# A helical minibinder against a bacterial tetratricopeptide repeat protein

The surface covered by the binder lay mainly across the helices of a bacterial tetratricopeptide repeat protein. Methionine, phenylalanine, alanine and isoleucine gave it a nonpolar middle, with polar and charged side chains alongside.

Target sequence: MSPGSRFRYDLFLPHPARQPGTVKRKTLSALAVSKQDHYNEGMELFAQDRLEEAIAAYQRALEDDPGYSDALHALAMTYAHQEKLDEAIEIGKRLIEVAPDDELAYTSLSIFYQQKGMIAEAEHIAAQARTLSWKRQLSDKKNSGDS

Starting binder, 94 residues: MIERLREIVRFIKDLLRKYKGKELSDEDFEKLMKFFEDSDEIREALRSAYEVVKKSSKSEDGKKAIRGFLWLLKQIAFRLKARIALEERRRRRR

Modelled complex:
Amino acid sequence: MSPGSRFRYDLFLPHPARQPGTVKRKTLSALAVSKQDHYNEGMELFAQDRLEEAIAAYQRALEDDPGYSDALHALAMTYAHQEKLDEAIEIGKRLIEVAPDDELAYTSLSIFYQQKGMIAEAEHIAAQARTLSWKRQLSDKKNSGDS
Amino acid sequence: MIERLREIVRFIKDLLRKYKGKELSDEDFEKLMKFFEDSDEIREALRSAYEVVKKSSKSEDGKKAIRGFLWLLKQIAFRLKARIALEERRRRRR
Repeated sequence: MSPGSRFRYDLFLPHPARQPGTVKRKTLSALAVSKQDHYNEGMELFAQDRLEEAIAAYQRALEDDPGYSDALHALAMTYAHQEKLDEAIEIGKRLIEVAPDDELAYTSLSIFYQQKGMIAEAEHIAAQARTLSWKRQLSDKKNSGDS
Repeated sequence: MIERLREIVRFIKDLLRKYKGKELSDEDFEKLMKFFEDSDEIREALRSAYEVVKKSSKSEDGKKAIRGFLWLLKQIAFRLKARIALEERRRRRR
């Protein structure tokens, strides 16, 4: 097996869902809640395996800040955890738009394509990540001089 | 417990900043492994990914393996942050 394609993504599943918990709808008032509060609510819900509710909370954080890369990452991971790969891919594309220099954003999108069996698309995205690494090396040499 | 989880997340964030697209040193990898002494599942995933990096470190496959390893660290940190958020909510309840 070639080394670059062997990650075991299923090893990062949260604790198994045992049963849905009761939602405390009134205690998390929507009045004047910041993007970070919505994101933290989503993370709490994800830890409880309440994935659809976590998604809704991440989406509320993105309403406050559409470029909130932490929320985009969490949303993509949660969709991928549900095996909703079309949705994960859509969010992964948005993550690249807000973080075009983040190689791990491209890695996430490539992994989602691979999980869906779209190997040509995965390779295309991986090539973009390689280009970023090469450009970083050139920038590092210019900034640090000729050594 | 929550303080240890925060320490692990901070360490991983520092690694991701220090090693943007680069292979971790063996020393930093061993420090990382010590944080997960009680989780055979996480240790096995980290060791397997790191072995792939070491076997391929000087090729294009090696650079892909490095990005995959760093991605794995980000996923571990994501899960730990979710646990921290839940534990913080529990502290606010009496």

All structures and outcomes here come from computation, and no affinity was measured. Each trial introduced mutations into the incumbent, the best binder so far, and was judged against it.

## Trial 1: Arg90Leu

Arg90, on the binder's fourth helix, had no steady contact with the target. Modeling suggested that, upon Arg90Leu, the binder retained its affinity, and the incumbent stayed. Leucine found no partner either, which probably explains why losing the charge mattered so little.

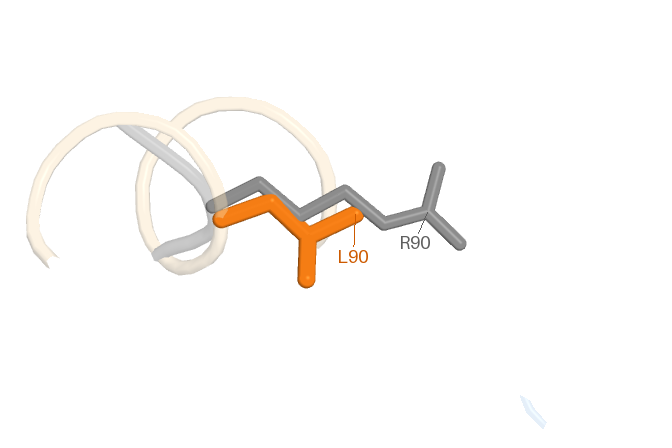
Arg90Leu, with the old side chain gray and the new one orange; target residues, blue in close-ups, are too distant to appear here. Dashes in these pictures mark polar contacts in a single prediction; the description keeps to bonds found in a majority of the models.

## Trial 2: Leu72Val

Leu72, on helix 4, rested against target Phe7. On this prediction, Leu72Val would leave binding about the same, and it was not kept. The shorter valine lost that contact and the binder shifted, giving up packing against target Met77 and the salt bridge from its Glu60 to target Arg130. These contacts appeared dispensable in this pose.

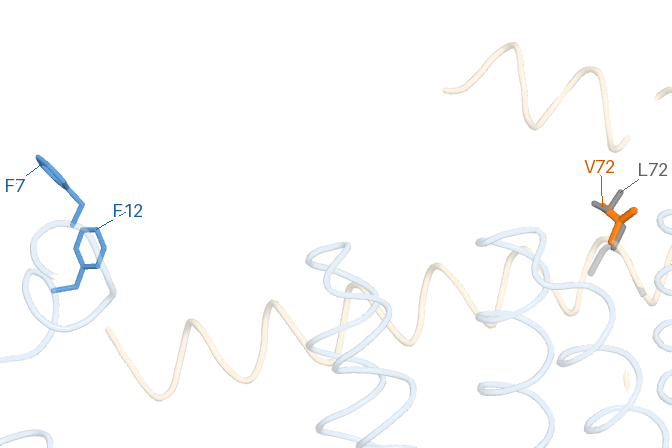
Leu72Val beside target Phe7 and Phe12.

## Trial 3: Ala49Trp/Lys81Trp

Ala49, on helix 3, had no regular target partner, while Lys81, on helix 4, grazed target Tyr39 and Met43. Should both become tryptophan, the model indicated, recognition would deteriorate sharply. The variant could not be placed reliably. Either large indole ring may have caused crowding, within the binder or at the interface.

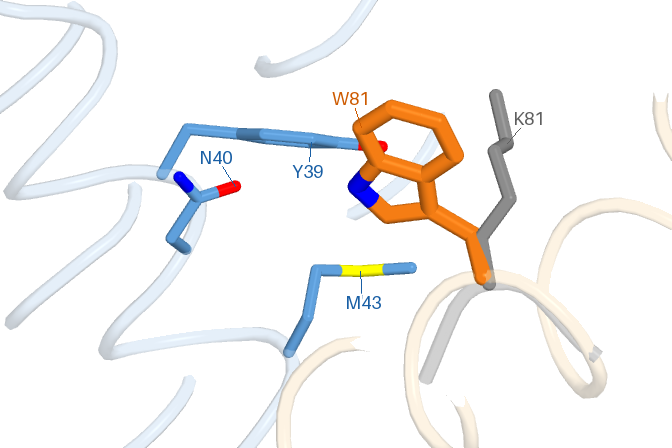
Lys81Trp overlaid on the incumbent's pose, near target Tyr39, Asn40 and Met43.

## Trial 4: Arg79Phe/Arg83Asn

On helix 4, Arg79 brushed target Leu11 and Phe12, and Arg83 hydrogen-bonded to target His15. Modeling suggested that the double mutant lost much of its affinity. In a shifted pose, Phe79 met target Phe46, while Asn83 only skimmed target Ala47. The new aromatic contact apparently could not offset the loss of the arginines' reach, charge or hydrogen bonding.

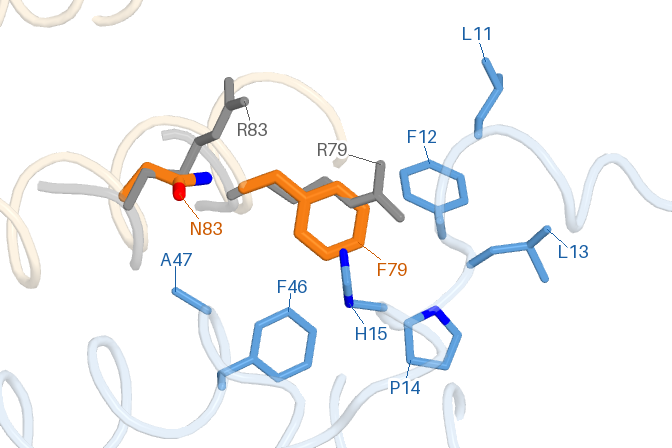
Arg79Phe/Arg83Asn among target Leu11, Phe12, His15, Phe46 and Ala47.

## Trial 5: Glu41Leu/Ala82Trp

Binder Glu41, on helix 3, lay against target Leu11, and Ala82, on helix 4, against target Met43 and Ala47. On this prediction, the pair would make binding far weaker. No dependable pose emerged. Alanine lets helices approach closely, so tryptophan may not have fitted, although the Glu41 mutation could also have been responsible.

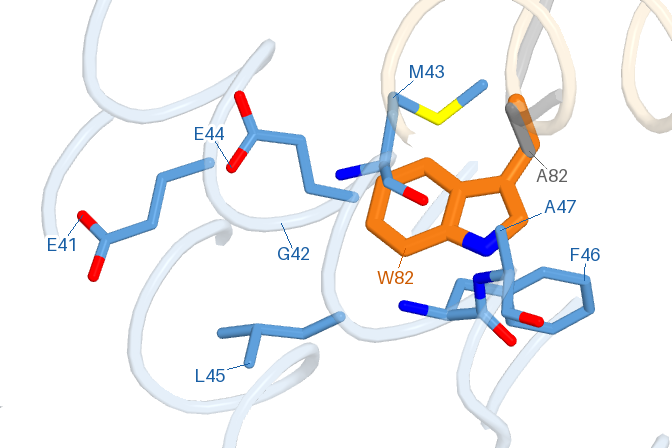
Ala82Trp overlaid on the incumbent's pose, by target Met43, Phe46 and Ala47.

## Trial 6: Phe78Tyr/Arg83Glu

Phe78, on helix 4, sat among target Met43, Phe46, Ala74 and Met77, while Arg83 bonded to target His15. Should both be mutated, recognition was expected to deteriorate greatly. The model settled on no clear arrangement. Burying a hydroxyl in a nonpolar pocket and reversing a charge are both plausible costs, which this trial could not separate.

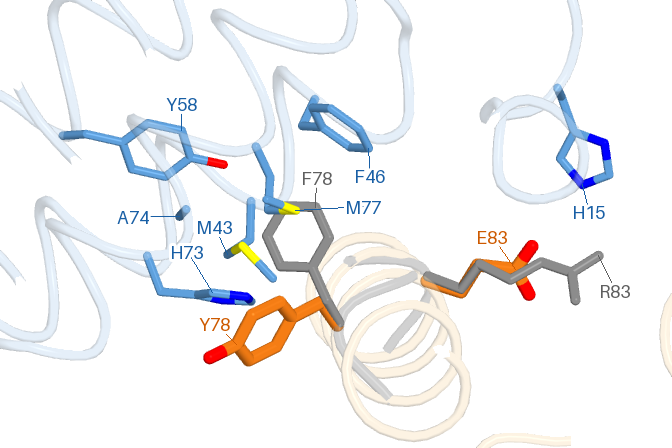
Phe78Tyr/Arg83Glu overlaid on the incumbent's pose, with target His15, Met43, Phe46, Ala74 and Met77.

## Trial 7: Glu41Gly

Binder Glu41, the neighbor of target Leu11, was now changed alone. Modeling suggested that, upon Glu41Gly, the binder suffered a large loss of affinity. Its placement became uncertain. Glycine removes the packing side chain and frees the backbone, so it may also have loosened helix 3.

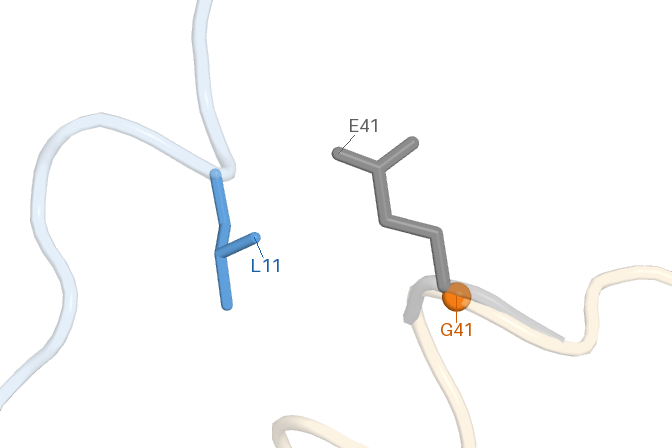
Glu41Gly overlaid on the incumbent's pose, next to target Leu11.

## Trial 8: Lys81Met/Arg89His

Lys81 lightly touched target Tyr39 and Met43, and Arg89, farther along helix 4, formed a salt bridge with target Glu44. On this prediction, the mutations would make binding much weaker. No trustworthy complex resulted. Histidine, shorter and mostly neutral, would probably not sustain the bridge, though a cost from Lys81Met remained possible.

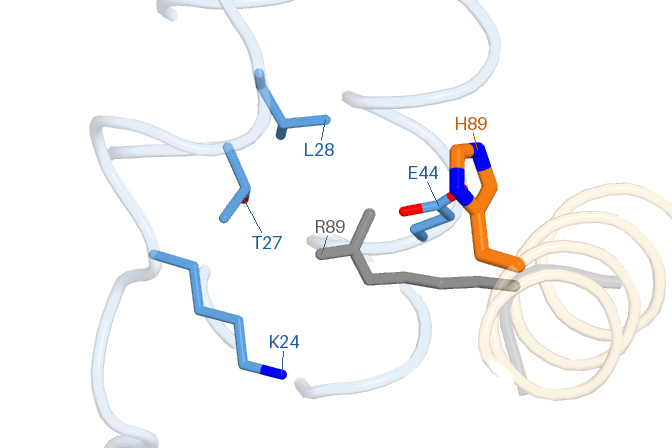
Arg89His overlaid on the incumbent's pose, near target Lys24, Thr27, Leu28 and Glu44.

## Trial 9: Arg67Lys

Arg67, on helix 4, leaned on target Glu103 and Ala129, close to the like charge of target Arg130. Should lysine replace it, recognition was predicted to deteriorate severely. The binder had no well-defined position afterward. Since the charge was preserved, arginine's length or its broad guanidinium group seemed to matter.

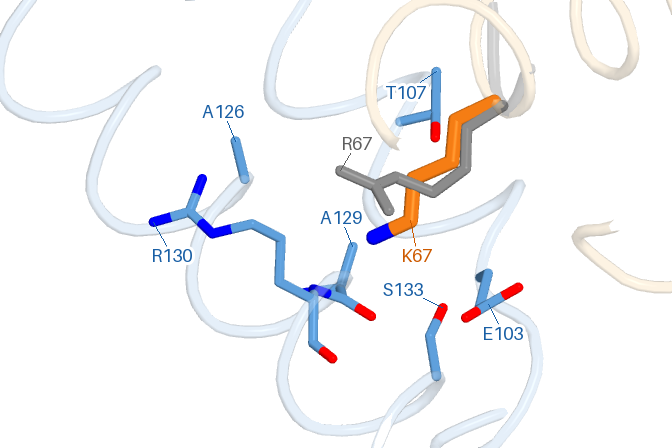
Arg67Lys overlaid on the incumbent's pose, with target Glu103, Ala129 and Arg130.

## Trial 10: Gly68Gln

The incumbent was still the starting design, whose Gly68, on helix 4, scarcely reached target Phe7. Modeling suggested that, upon Gly68Gln, the binder gained a great deal of affinity, and this variant became the incumbent.

Gln68 itself only grazed target Gln114, but the pose moved. Binder Lys64 gained a backbone hydrogen bond with target Gln114 and packed against it and target Ile119. Binder Arg67 left target Ala129 and the like charge of Arg130, and the binder's Glu60 salt bridge was lost. Replacing glycine may have steadied the helix, and the new placement may have eased repulsion.

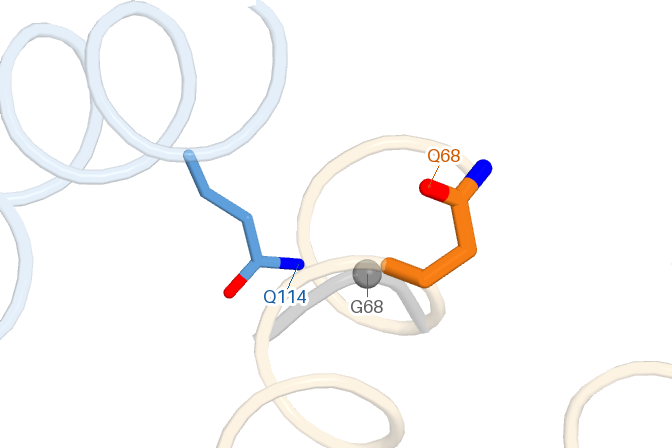
Gly68Gln near target Gln114, with the old binder overlaid on the new pose.

## Trial 11: Asp38Tyr/Ser39Asn

Neither of these binder loop residues touched the target consistently. On this prediction, Asp38Tyr/Ser39Asn would make binding stronger, and both mutations were carried forward. The pose shifted again, with Asn39 hydrogen-bonding to the backbone of target Leu11 and Tyr38 remaining without a steady partner. Asparagine's longer reach offers an explanation, but neither mutation was tested alone.

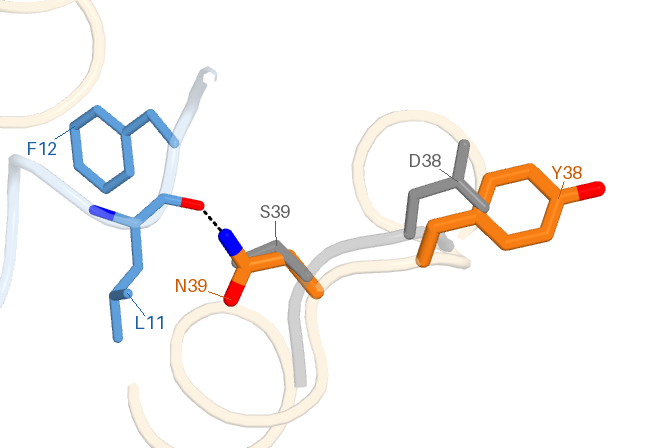
Asp38Tyr/Ser39Asn near target Leu11 and Phe12, with the old binder overlaid on the new pose.

## Trial 12: Leu16Glu/Lys20Met

Leu16, on helix 1, just reached target Leu104, and Lys20, in the following loop, brushed target Glu103 and Ser133. Should both mutations be made, recognition was expected to improve, so the variant became the incumbent.

In an adjusted pose, Glu16 packed against target Leu104, and Met20 settled among target Glu103, Ala129, Arg130 and Ser133. Binder Leu70 gained target Thr107 and Ile111. Binder Lys74 exchanged target His73 and Met77 for a hydrogen bond to the backbone of target Leu104, while binder Arg67 left target Ala122. Flexible, uncharged methionine may suit the aliphatic parts of polar side chains, but the credit belonged to the pair.

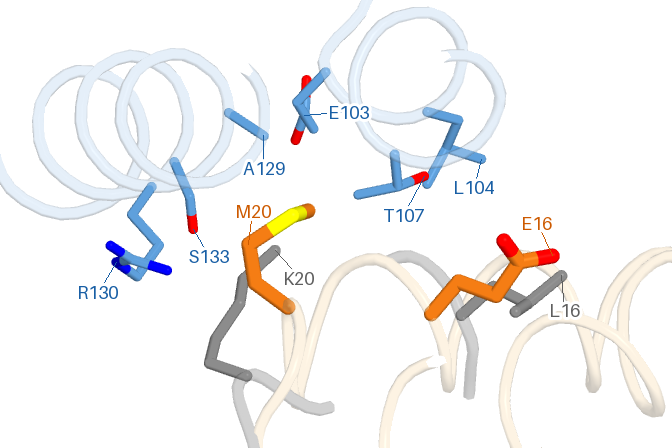
Leu16Glu/Lys20Met with target Glu103, Leu104, Ala129, Arg130 and Ser133.

## Trial 13: Gly21Asp/Trp71Tyr

Binder loop residue Gly21 had no lasting contact, whereas Trp71, on helix 4, covered target Met77, Ala80, Ile111, Phe112 and Gln115. Modeling suggested that the double mutant retained its affinity, and the incumbent stood. Tyr71 kept target Ile111 and Gln115. Asp21 skimmed target Arg130, which binder Met20 released, and binder Arg67 regained target Ala122. A smaller aromatic ring seemed adequate, unless the other changes compensated.

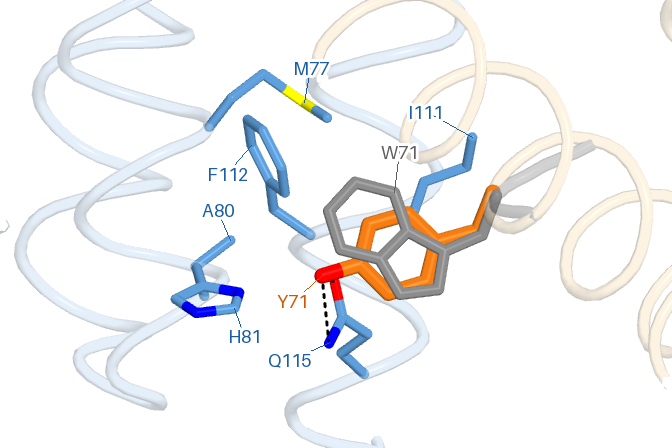
Trp71Tyr with target Met77, Ala80, Ile111, Phe112 and Gln115.

## Trial 14: Arg79Val/Lys81Ile

Arg79 now lay at the fringe of target Phe46 and His81, and Lys81 at that of target Tyr39 and Met43. On this prediction, the pair would make binding far weaker. No reliable pose was found, and such faint contacts hardly explain the loss. Two β-branched residues may have destabilized helix 4, or the positive charges may have mattered.

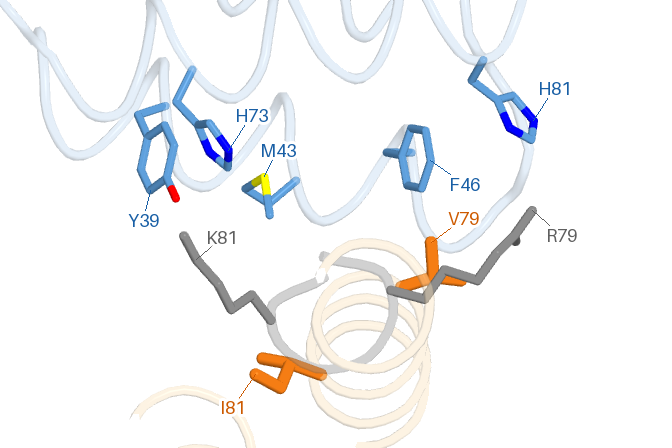
Arg79Val/Lys81Ile overlaid on the incumbent's pose, with target Tyr39, Met43, Phe46 and His81.

## Trial 15: Glu16Trp/Gln68Asp

Glu16 rested on target Leu104, and Gln68 lightly met target Gln114. Should both be replaced, the model indicated, recognition would deteriorate. Trp16 reached target Thr107 and Ile111, and Asp68 brushed target Gln115. Binder Lys64 lost its backbone bond with target Gln114 and its packing against target Ile119, and binder Arg67 lost target Ser110. Aspartate, a poor helix former, may have disturbed that stretch, though tryptophan could have contributed.

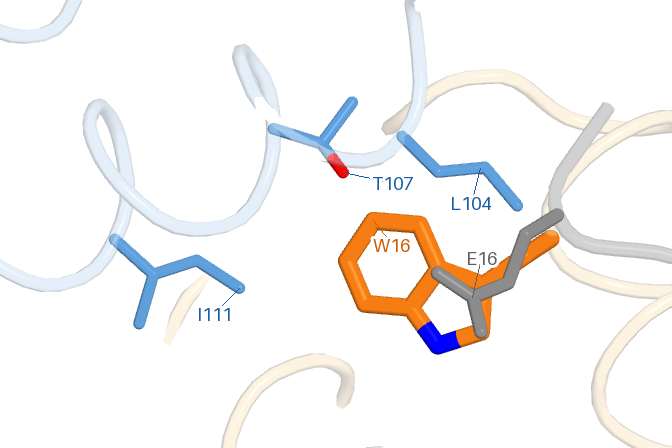
Glu16Trp beside target Leu104, Thr107 and Ile111.

## Trial 16: Glu16Tyr

Glu16, still against target Leu104, was mutated alone. Modeling suggested that, upon Glu16Tyr, the binder lost much of its affinity. It could no longer be positioned with confidence. Glutamate's charge or flexibility may have been useful here. Bulk alone seemed an incomplete explanation, since the larger tryptophan, albeit paired with Gln68Asp, had done less harm.

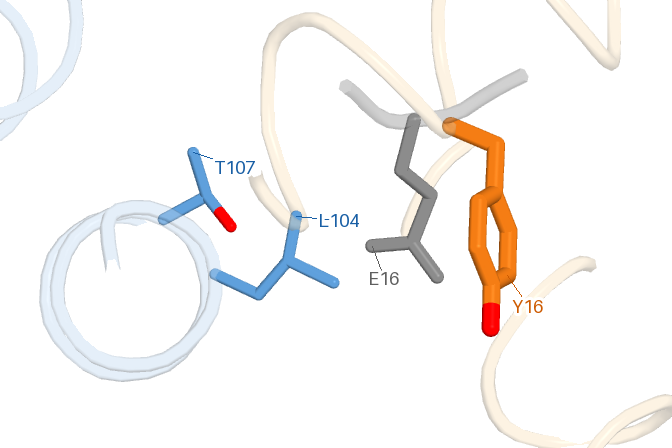
Glu16Tyr overlaid on the incumbent's pose, by target Leu104 and Thr107.

## The resulting design and the target's preferences

The best design came from trial 12. It carried Leu16Glu/Lys20Met/Asp38Tyr/Ser39Asn/Gly68Gln and was predicted to bind far better than the start, through a confidently modeled interface.

Final sequence: MIERLREIVRFIKDLERKYMGKELSDEDFEKLMKFFEYNDEIREALRSAYEVVKKSSKSEDGKKAIRQFLWLLKQIAFRLKARIALEERRRRRR

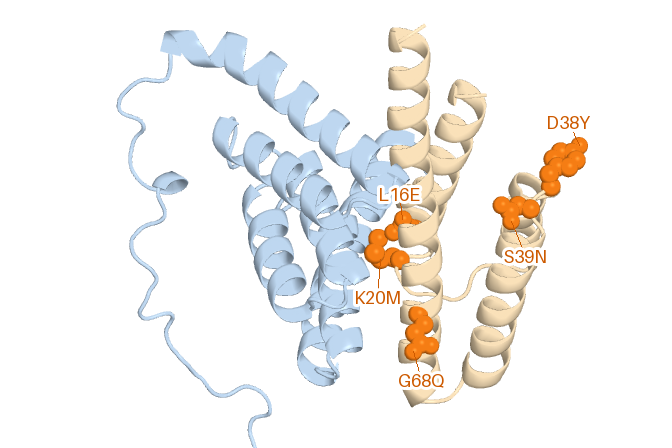
The final complex, with the target pale blue, the binder pale orange and side chains that differ from the start as orange spheres.

The predictions favored a long fourth helix with a nonpolar center. Binder Phe78 and the small Ala82 fitted the patch around target Met43 and Phe46, with Leu86 against target Ala47 and Gln48. Binder Leu70 and an aromatic residue at 71 covered target Ile111.

Long basic side chains supplied the polar contacts. Binder Lys63 and Arg67 paired with target Glu123, Arg89 and Arg92 with target Glu44, and Arg17 with target Asp102. Binder Lys74 hydrogen-bonded to target Leu104, Thr107 and Ser108, and Lys64 engaged target Gln114.

Glutamine at binder position 68 gave the clearest predicted gain. Glu16 with Met20, facing the region of target Glu103 and Leu104, was favored as a pair. So was Tyr38 with Asn39, although neither was among the final steady contacts.

The predictions argued against lysine at binder position 67, glycine at 41 and tyrosine at 16. With less certainty, because the mutations came in pairs, they also disfavored bulk at 82, a hydroxyl at 78, aspartate at 68 and loss of the basic residues at 79, 81, 83 and 89.